Design review of a minibinder against an Aeromonas HU family DNA-binding protein

Target sequence: MNKRQLVNAVAQQTGTSFDRTQQIIYKALDEIIQEVKRGGEVAIQGFGTFRIQERKARKGRNPATGEEMEIQASRNPVFKASSTFKSAINNDETIG

Starting binder sequence: SHIEELEEQKAITEMFLFVFEELREDASPEEKKNIDAQMEQMEEMKDELEEAIEEAKEKEAAQ

Predicted structure:
């Protein structure tokens, strides 16, 4: 699904015009992107959190040679689903 | 409704796929590999949501 298809689907489901829906969705995407680029966290209740996970440079061992090596620092965007989201997908009937 | 909740979660999943795509454009080759792995995980979540939605719709149609 592309952005235009998403906008059309949401507009149809909400009874809102395509143009108005597009403005809202594109603004929300921009705000999320800017918050993450600032190093912030975006949390959506019942869905999950999106943030940058930073790893510092550290020492490790090469598993093939056993020699000590340096593992580089990195910045990785990570999404973590909430337990509520996982329960919704799995249809928690067995807990019941 | 349960179908509406699943549809909302699917829409949110799609939005985060677009966020990953935007972050990927400025990412280093190593960061792109991590972003691609996260996007693959989110595509799996989307597929699971689509299956759950279809199942829920079939259940409603049978009642």
């Amino acid at each position: 699904m592309n952005k235009r298809q998403l906008v059309n689907a949401v507009a149809q489901q909400t009874g809102t015009s395509f143009d108005r829906t597009q403005q809202i969705i594109y603004k929300a995407l921009d705000e999320i992107i800017q918050e993450v680029k600032r190093g912030g966290e975006v949390a959506i209740q019942g869905f999950g959190t999106f943030r940058i996970q930073e790893r510092k440079a550290r020492k490790g061992r090469n598993p093939a040679t056993g020699e000590e090596m340096e593992i580089q620092a990195s910045r990785n965007p990570v999404f973590k689903a909430s337990s509520t989201f996982k329960s919704a997908i799995n249809n928690d009937e067995t807990i019941g | 409704s349960h179908i509406e909740e699943l549809e909302e979660q699917k829409a949110i999943t799609e939005m985060f796929l677009f966020v990953f795509e935007e972050l990927r454009e400025d990412a280093s080759p190593e960061e792109k590999k991590n972003i691609d792995a996260q996007m693959e995980q989110m595509e799996e979540m989307k597929d699971e949501l689509e299956e759950a939605i279809e199942e829920a719709k079939e259940k409603e149609a049978a009642q």

The site on the HU protein was largely hydrophobic, combining helix residues such as L6, L29, I32, I33, F85 and I89 with strand residues such as I44, F47, F50, P77 and F79. The 63-residue binder lay against it with two helices. Nothing was measured in a lab: the structures and the effect of every change came from computational prediction.

Each step was compared with the parent sequence, meaning the best design up to that point. Changed positions always belong to the binder.

Step 1. Changing E to I at position 22 lowered predicted affinity, and the parent sequence stayed. The glutamate, in the binder's first helix, had rested against target I33. The variant could not be placed reliably on the target, so its contacts offered no explanation.

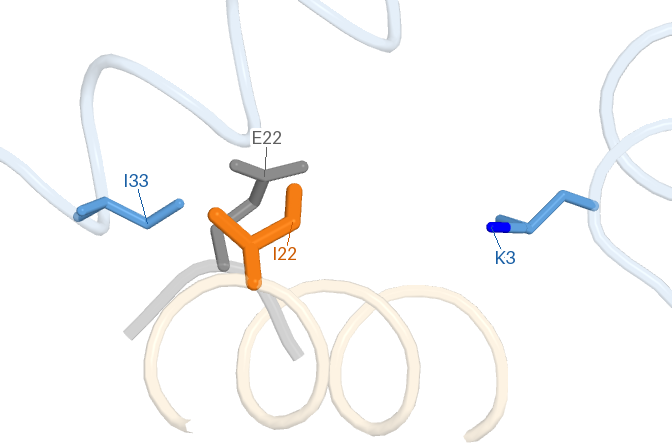
E to I at position 22 with target K3 and I33, showing the old side chain in gray, the new one in orange and target residues in blue. The close-ups each come from a single predicted structure, whose polar contacts are dashed; a bond that most other predictions lack is treated as absent in the text.

Step 2. With A to I at position 11, the design ranked better and became the parent sequence. Alanine had only grazed target L6 and V10, whereas isoleucine settled against both. The added hydrophobic contact probably outweighed the loss of binder E14's contact with target L6 and binder K59's salt bridge to target E93.

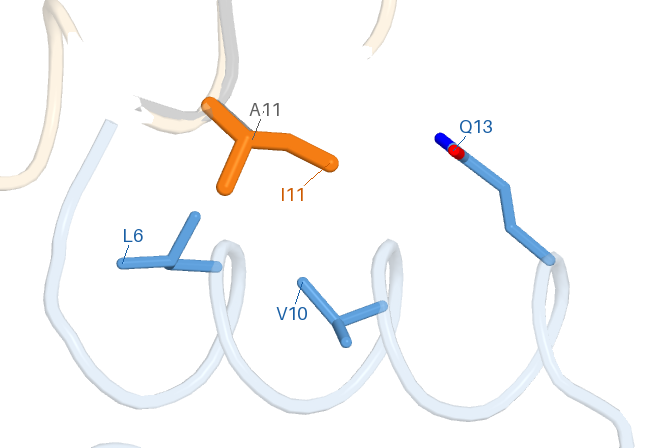
A to I at position 11, with target L6, V10 and Q13.

Step 3. M to Y at position 45 ranked far worse and was dropped. The methionine, in the second helix, had lain against target F47, F79 and F85. No trustworthy bound arrangement emerged for the tyrosine variant, which left the cause open.

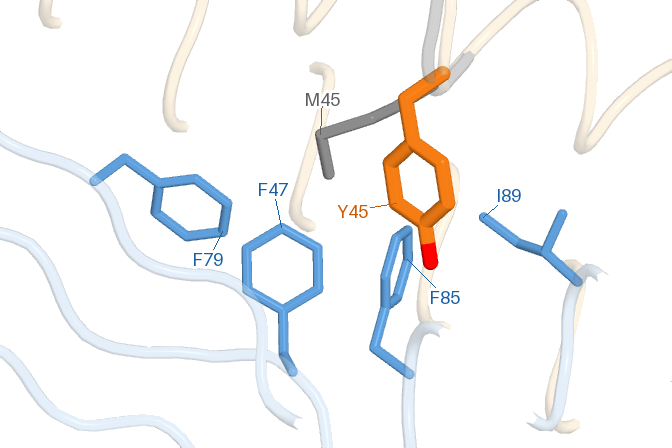
M to Y at position 45, overlaid on the parent's pose, with target F47, F79, F85 and I89.

Step 4. Predicted affinity was higher after I to L at position 12, and the change was kept. Both side chains met target I44 and F47, so leucine's different branching may simply have fitted them better. Elsewhere, binder F20 gained contact with target F79, while binder M45 lost target F47.

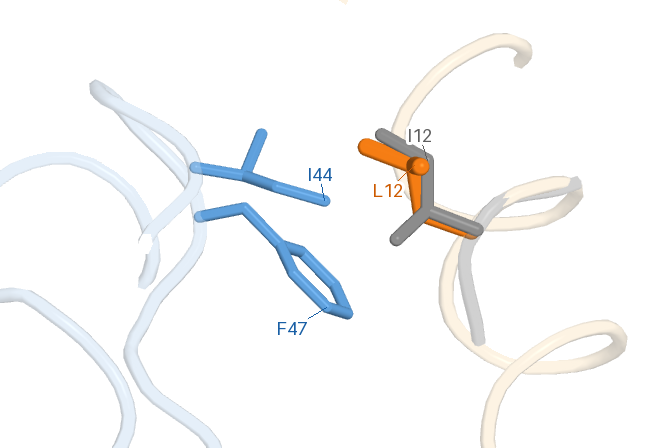
I to L at position 12, with target I44 and F47.

Step 5. F to T at position 18 was expected to give a weaker binder and was not kept. Phenylalanine had spanned target N2, K3, L6 and L29, but threonine reached only K3 and L29. The small polar side chain probably left too much of this patch uncovered, although binder M45 picked up target F47 and A81.

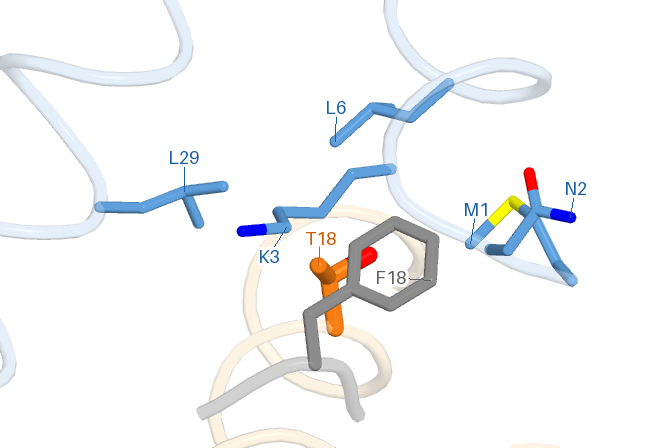
F to T at position 18, with target M1, N2, K3, L6 and L29.

Step 6. Changing Q to L at position 9 raised predicted affinity and set a new parent sequence. Glutamine had hydrogen-bonded to the backbone of target G46 and leaned on target F47 and F85. Leucine gave up the bond but kept the aromatic neighbors, suggesting that a nonpolar partner for those rings was worth more.

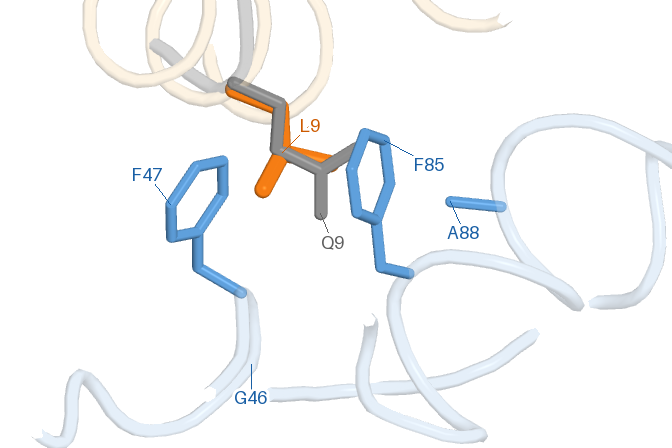
Q to L at position 9, with target G46, F47, F85 and A88.

Step 7. E to Q at position 5 left the ranking about the same, so the parent sequence stood. Glutamate had made no consistent contact, and glutamine only brushed target T84 and A88. Charge seemed to matter little at this edge of the interface.

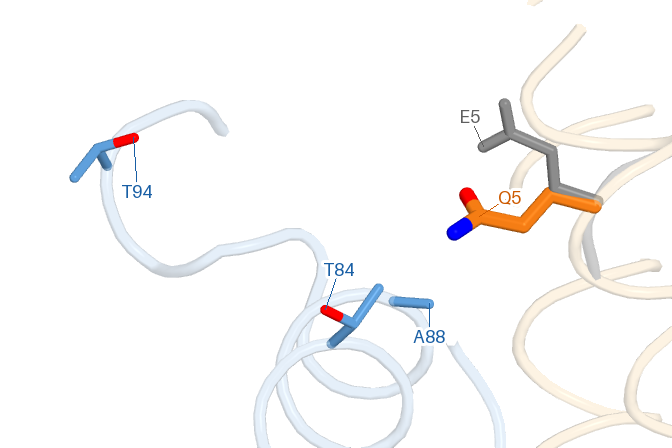
E to Q at position 5, with target T84, A88 and T94.

Step 8. After F to M at position 20, predicted affinity was essentially unchanged, and phenylalanine stayed. The ring had touched target F50, P77 and F79, while methionine retained only F50. Target P77 also lost binder L23 but gained binder Q38. A flexible hydrophobic side chain was apparently an adequate substitute.

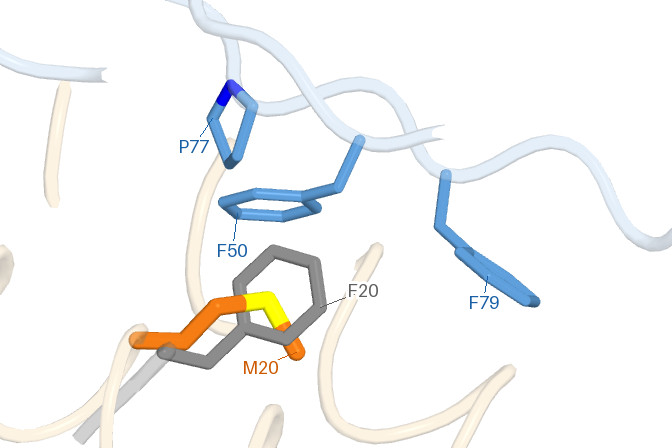
F to M at position 20, with target F50, P77 and F79.

Step 9. F to L at position 18 ranked about level with the parent sequence and was not adopted. Leucine covered target N2, K3, L6 and L29 as phenylalanine had, and binder M15 gained target L6. Set beside the threonine result, this suggested that the patch needed hydrophobic bulk but not necessarily a ring.

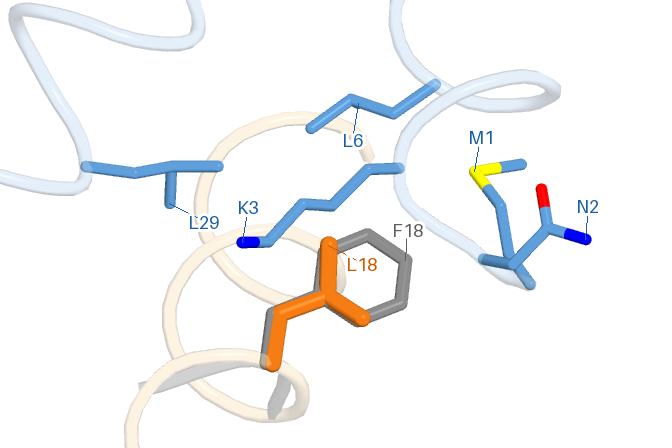
F to L at position 18, with target M1, N2, K3, L6 and L29.

Step 10. With I to R at position 11, predicted affinity was lower, and isoleucine was retained. Close contact with target L6 and V10 gave way to glancing contact with target L6, A9, V10 and Q13. A charged side chain probably suited this nonpolar spot poorly, even though binder E7 gained a hydrogen bond to target Q13.

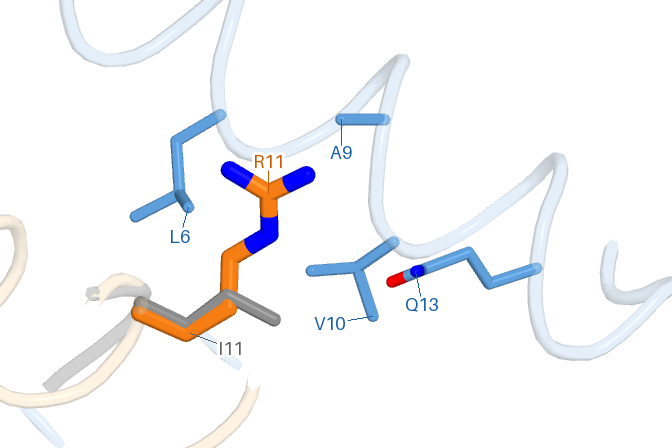
I to R at position 11, with target L6, A9, V10 and Q13.

Step 11. Together, E to V at position 14 and N to H at position 34 were expected to make a stronger binder, and both were carried forward. Valine kept glutamate's contact with target M1 and added target L6. Histidine kept asparagine's contact with target N76, reached target P77 and hydrogen-bonded to its backbone. Either the nonpolar contact or the backbone bond could have helped, and the step did not separate them.

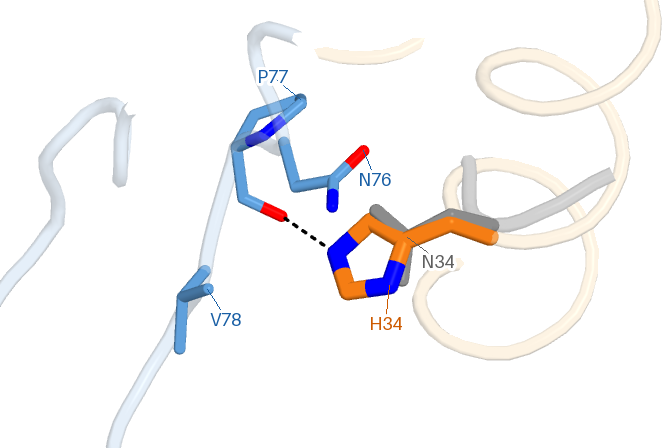
N to H at position 34, with target N76, P77 and V78.

Step 12. F to W at position 18 ranked worse and was discarded. Tryptophan met the same target residues, N2, K3, L6 and L29, but binder V14 lost target M1. The larger ring may have crowded its neighbor one helical turn away, implying an upper limit on useful size.

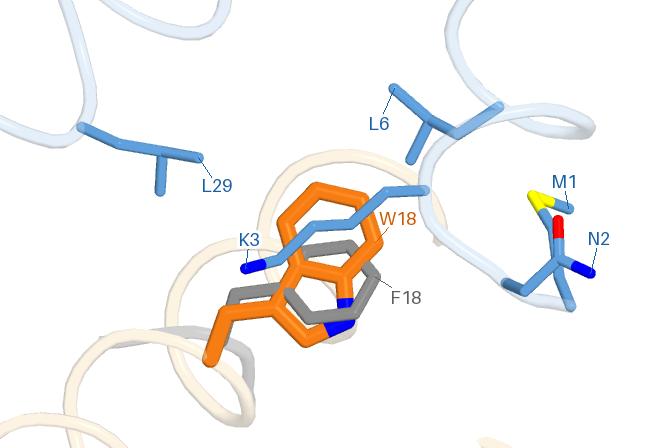
F to W at position 18, with target M1, N2, K3, L6 and L29.

Step 13. Predicted affinity fell with L to F at position 49, so leucine remained. Both residues sat against target F85 and I89, and the contacts did not explain the difference.

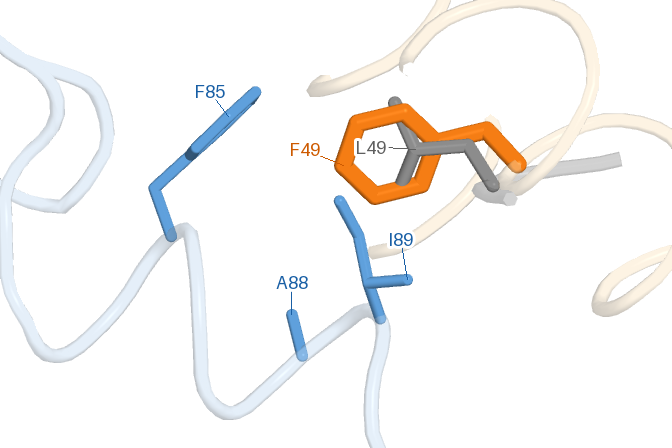
L to F at position 49, with target F85, A88 and I89.

Step 14. Changing L to F at position 23 made little difference to the ranking, and the parent sequence was kept. Both side chains touched target K37 and F50, but phenylalanine traded target P77 for I33, V36 and I52. Binder E31 also lost target R75. There seemed to be room for a ring, though its wider reach brought no net benefit.

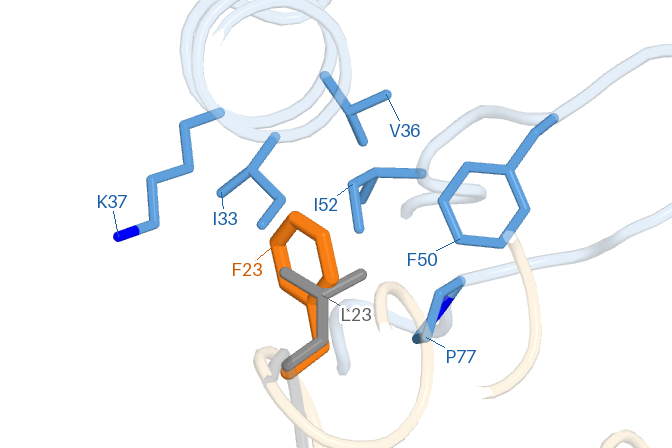
L to F at position 23, with target I33, V36, K37, F50, I52 and P77.

Step 15. F to T at position 16, combined with H to N at position 34, left predicted affinity about the same, and neither was kept. Phenylalanine had nestled among target I32, I44, F47 and F50, whereas threonine touched target F50 and F79. Asparagine hydrogen-bonded to target N76 but lost histidine's hold on target P77. New contacts, including a salt bridge from binder D26 to target K37 and binder F20 and Q38 against target V78, may have offset the missing ring. The effect of each change alone remained unknown.

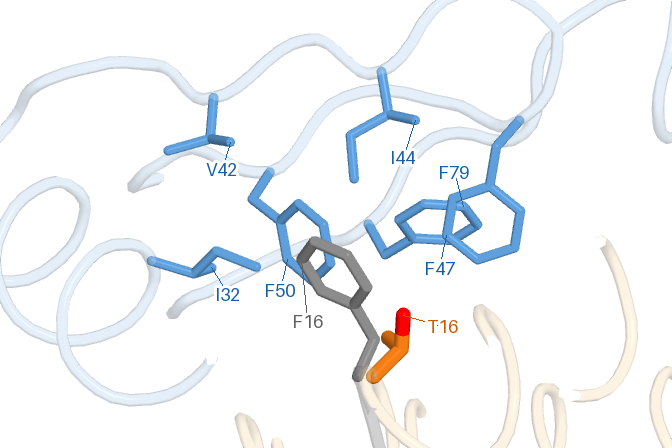
F to T at position 16, with target I32, V42, I44, F47, F50 and F79.

Step 16. M to Q at position 15 was expected to give a far weaker binder and was rejected. Both residues lay against target L29, so the contacts alone did not account for the drop. One plausible cause was the cost of burying a polar amide against leucine without a hydrogen-bond partner.

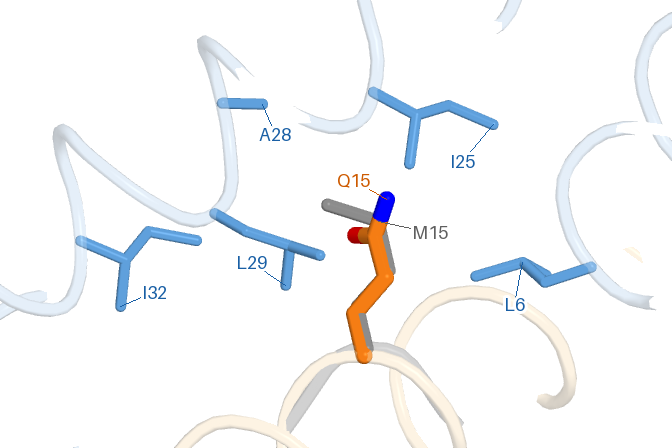
M to Q at position 15, with target L6, I25, A28, L29 and I32.

Step 17. With F to R at position 20, the design ranked far worse, and the parent sequence stood. Arginine kept target F50 but lost P77 and F79, and binder Q38 lost its hydrogen bond to the backbone of target F79. Methionine at this position had shed the same side-chain contacts without penalty, so the likelier causes were a charge on a hydrophobic surface and the broken backbone bond.

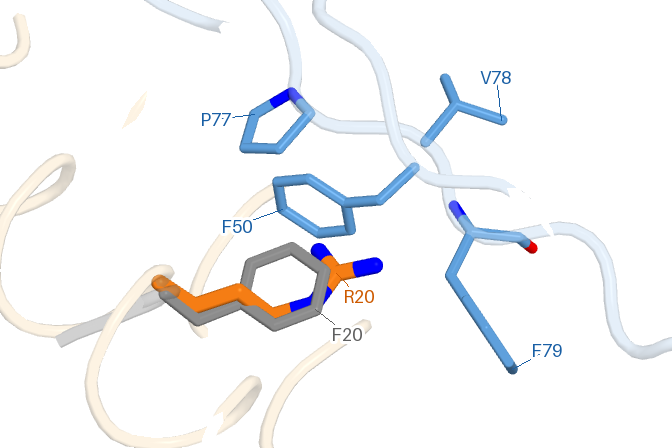
F to R at position 20, with target F50, P77, V78 and F79.

Step 18. M to Y at position 45, made on the current parent sequence, gave higher predicted affinity and was kept. Tyrosine preserved methionine's contacts with target F79, F85 and I89 and added target A81. The same change had ranked far worse in step 3, when methionine also touched target F47. Positions 9, 12, 14 and 34 had changed since then, perhaps letting the ring sit differently, though which of them mattered was not established.

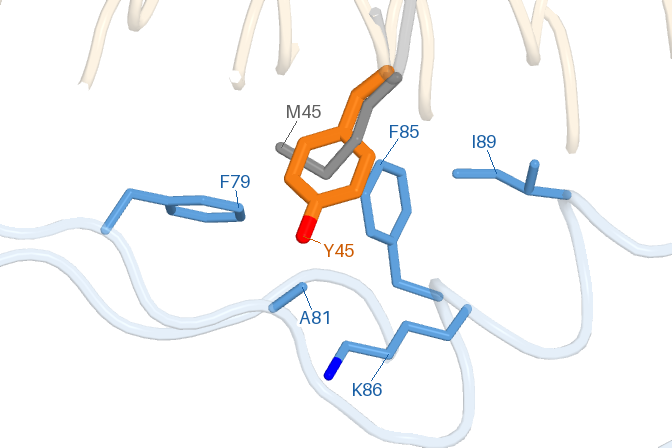
M to Y at position 45, with target F79, A81, F85, K86 and I89.

Step 19. Predicted affinity was far lower after V to W at position 19, and valine stayed. It had fitted against target I32, I33 and F50, while tryptophan exchanged I32 for target V36. Binder F18, E22 and L23 lost target L29, I33 and K37, respectively. The bulky ring probably pushed this stretch of helix out of place, and a new salt bridge from binder E22 to target K3 did not make up for it.

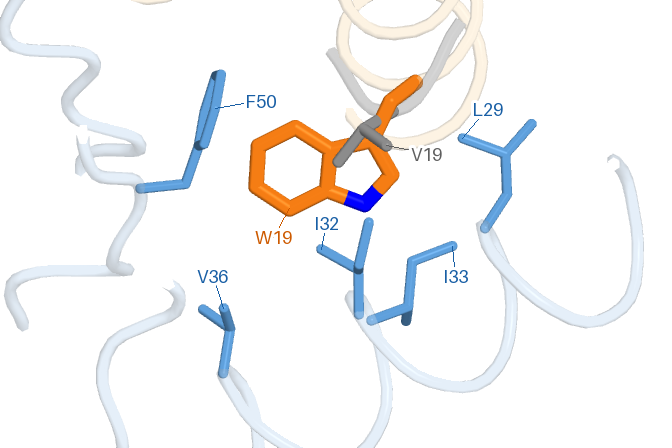
V to W at position 19, with target L29, I32, I33, V36 and F50.

The best design came from step 18. It ranked far better than the start, and its interface was predicted with confidence. It carried Q to L at position 9, A to I at 11, I to L at 12, E to V at 14, N to H at 34 and M to Y at 45.

Final binder sequence: SHIEELEELKILTVMFLFVFEELREDASPEEKKHIDAQMEQMEEYKDELEEAIEEAKEKEAAQ

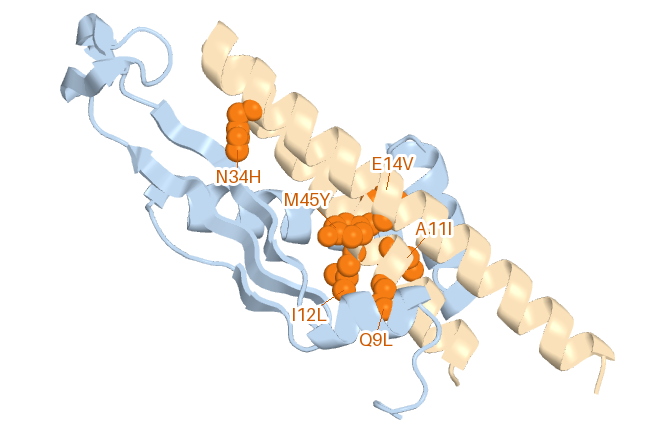
The whole final complex, with the target in pale blue, the binder in pale orange and side chains that differ from the start as orange spheres.

The predictions favored a first helix with a well-fitted hydrophobic face. That meant leucines at positions 9 and 12 around target F47, isoleucine at 11 against target L6 and V10, and methionine at 15 against target L29. Further along, they favored phenylalanine or leucine at 18, a compact valine at 19, and phenylalanine or methionine at 20 against target F50. Position 23 accepted leucine or phenylalanine, and binder F16 was replaceable in the one paired change that tested it.

On the second helix, the favored design met the target's strand backbone through hydrogen bonds from binder E31, H34 and Q38, and covered target F85 and I89 with binder Y45 and L49. Tyrosine at 45 helped only in the later sequence, and histidine at 34 ranked better as a pair with valine at 14. The predictions argued against arginine at 11 or 20, glutamine at 15, threonine at 18 and isoleucine at 22. They also disfavored extra bulk where a smaller hydrophobic residue already fitted: tryptophan at 18 or 19, and phenylalanine at 49.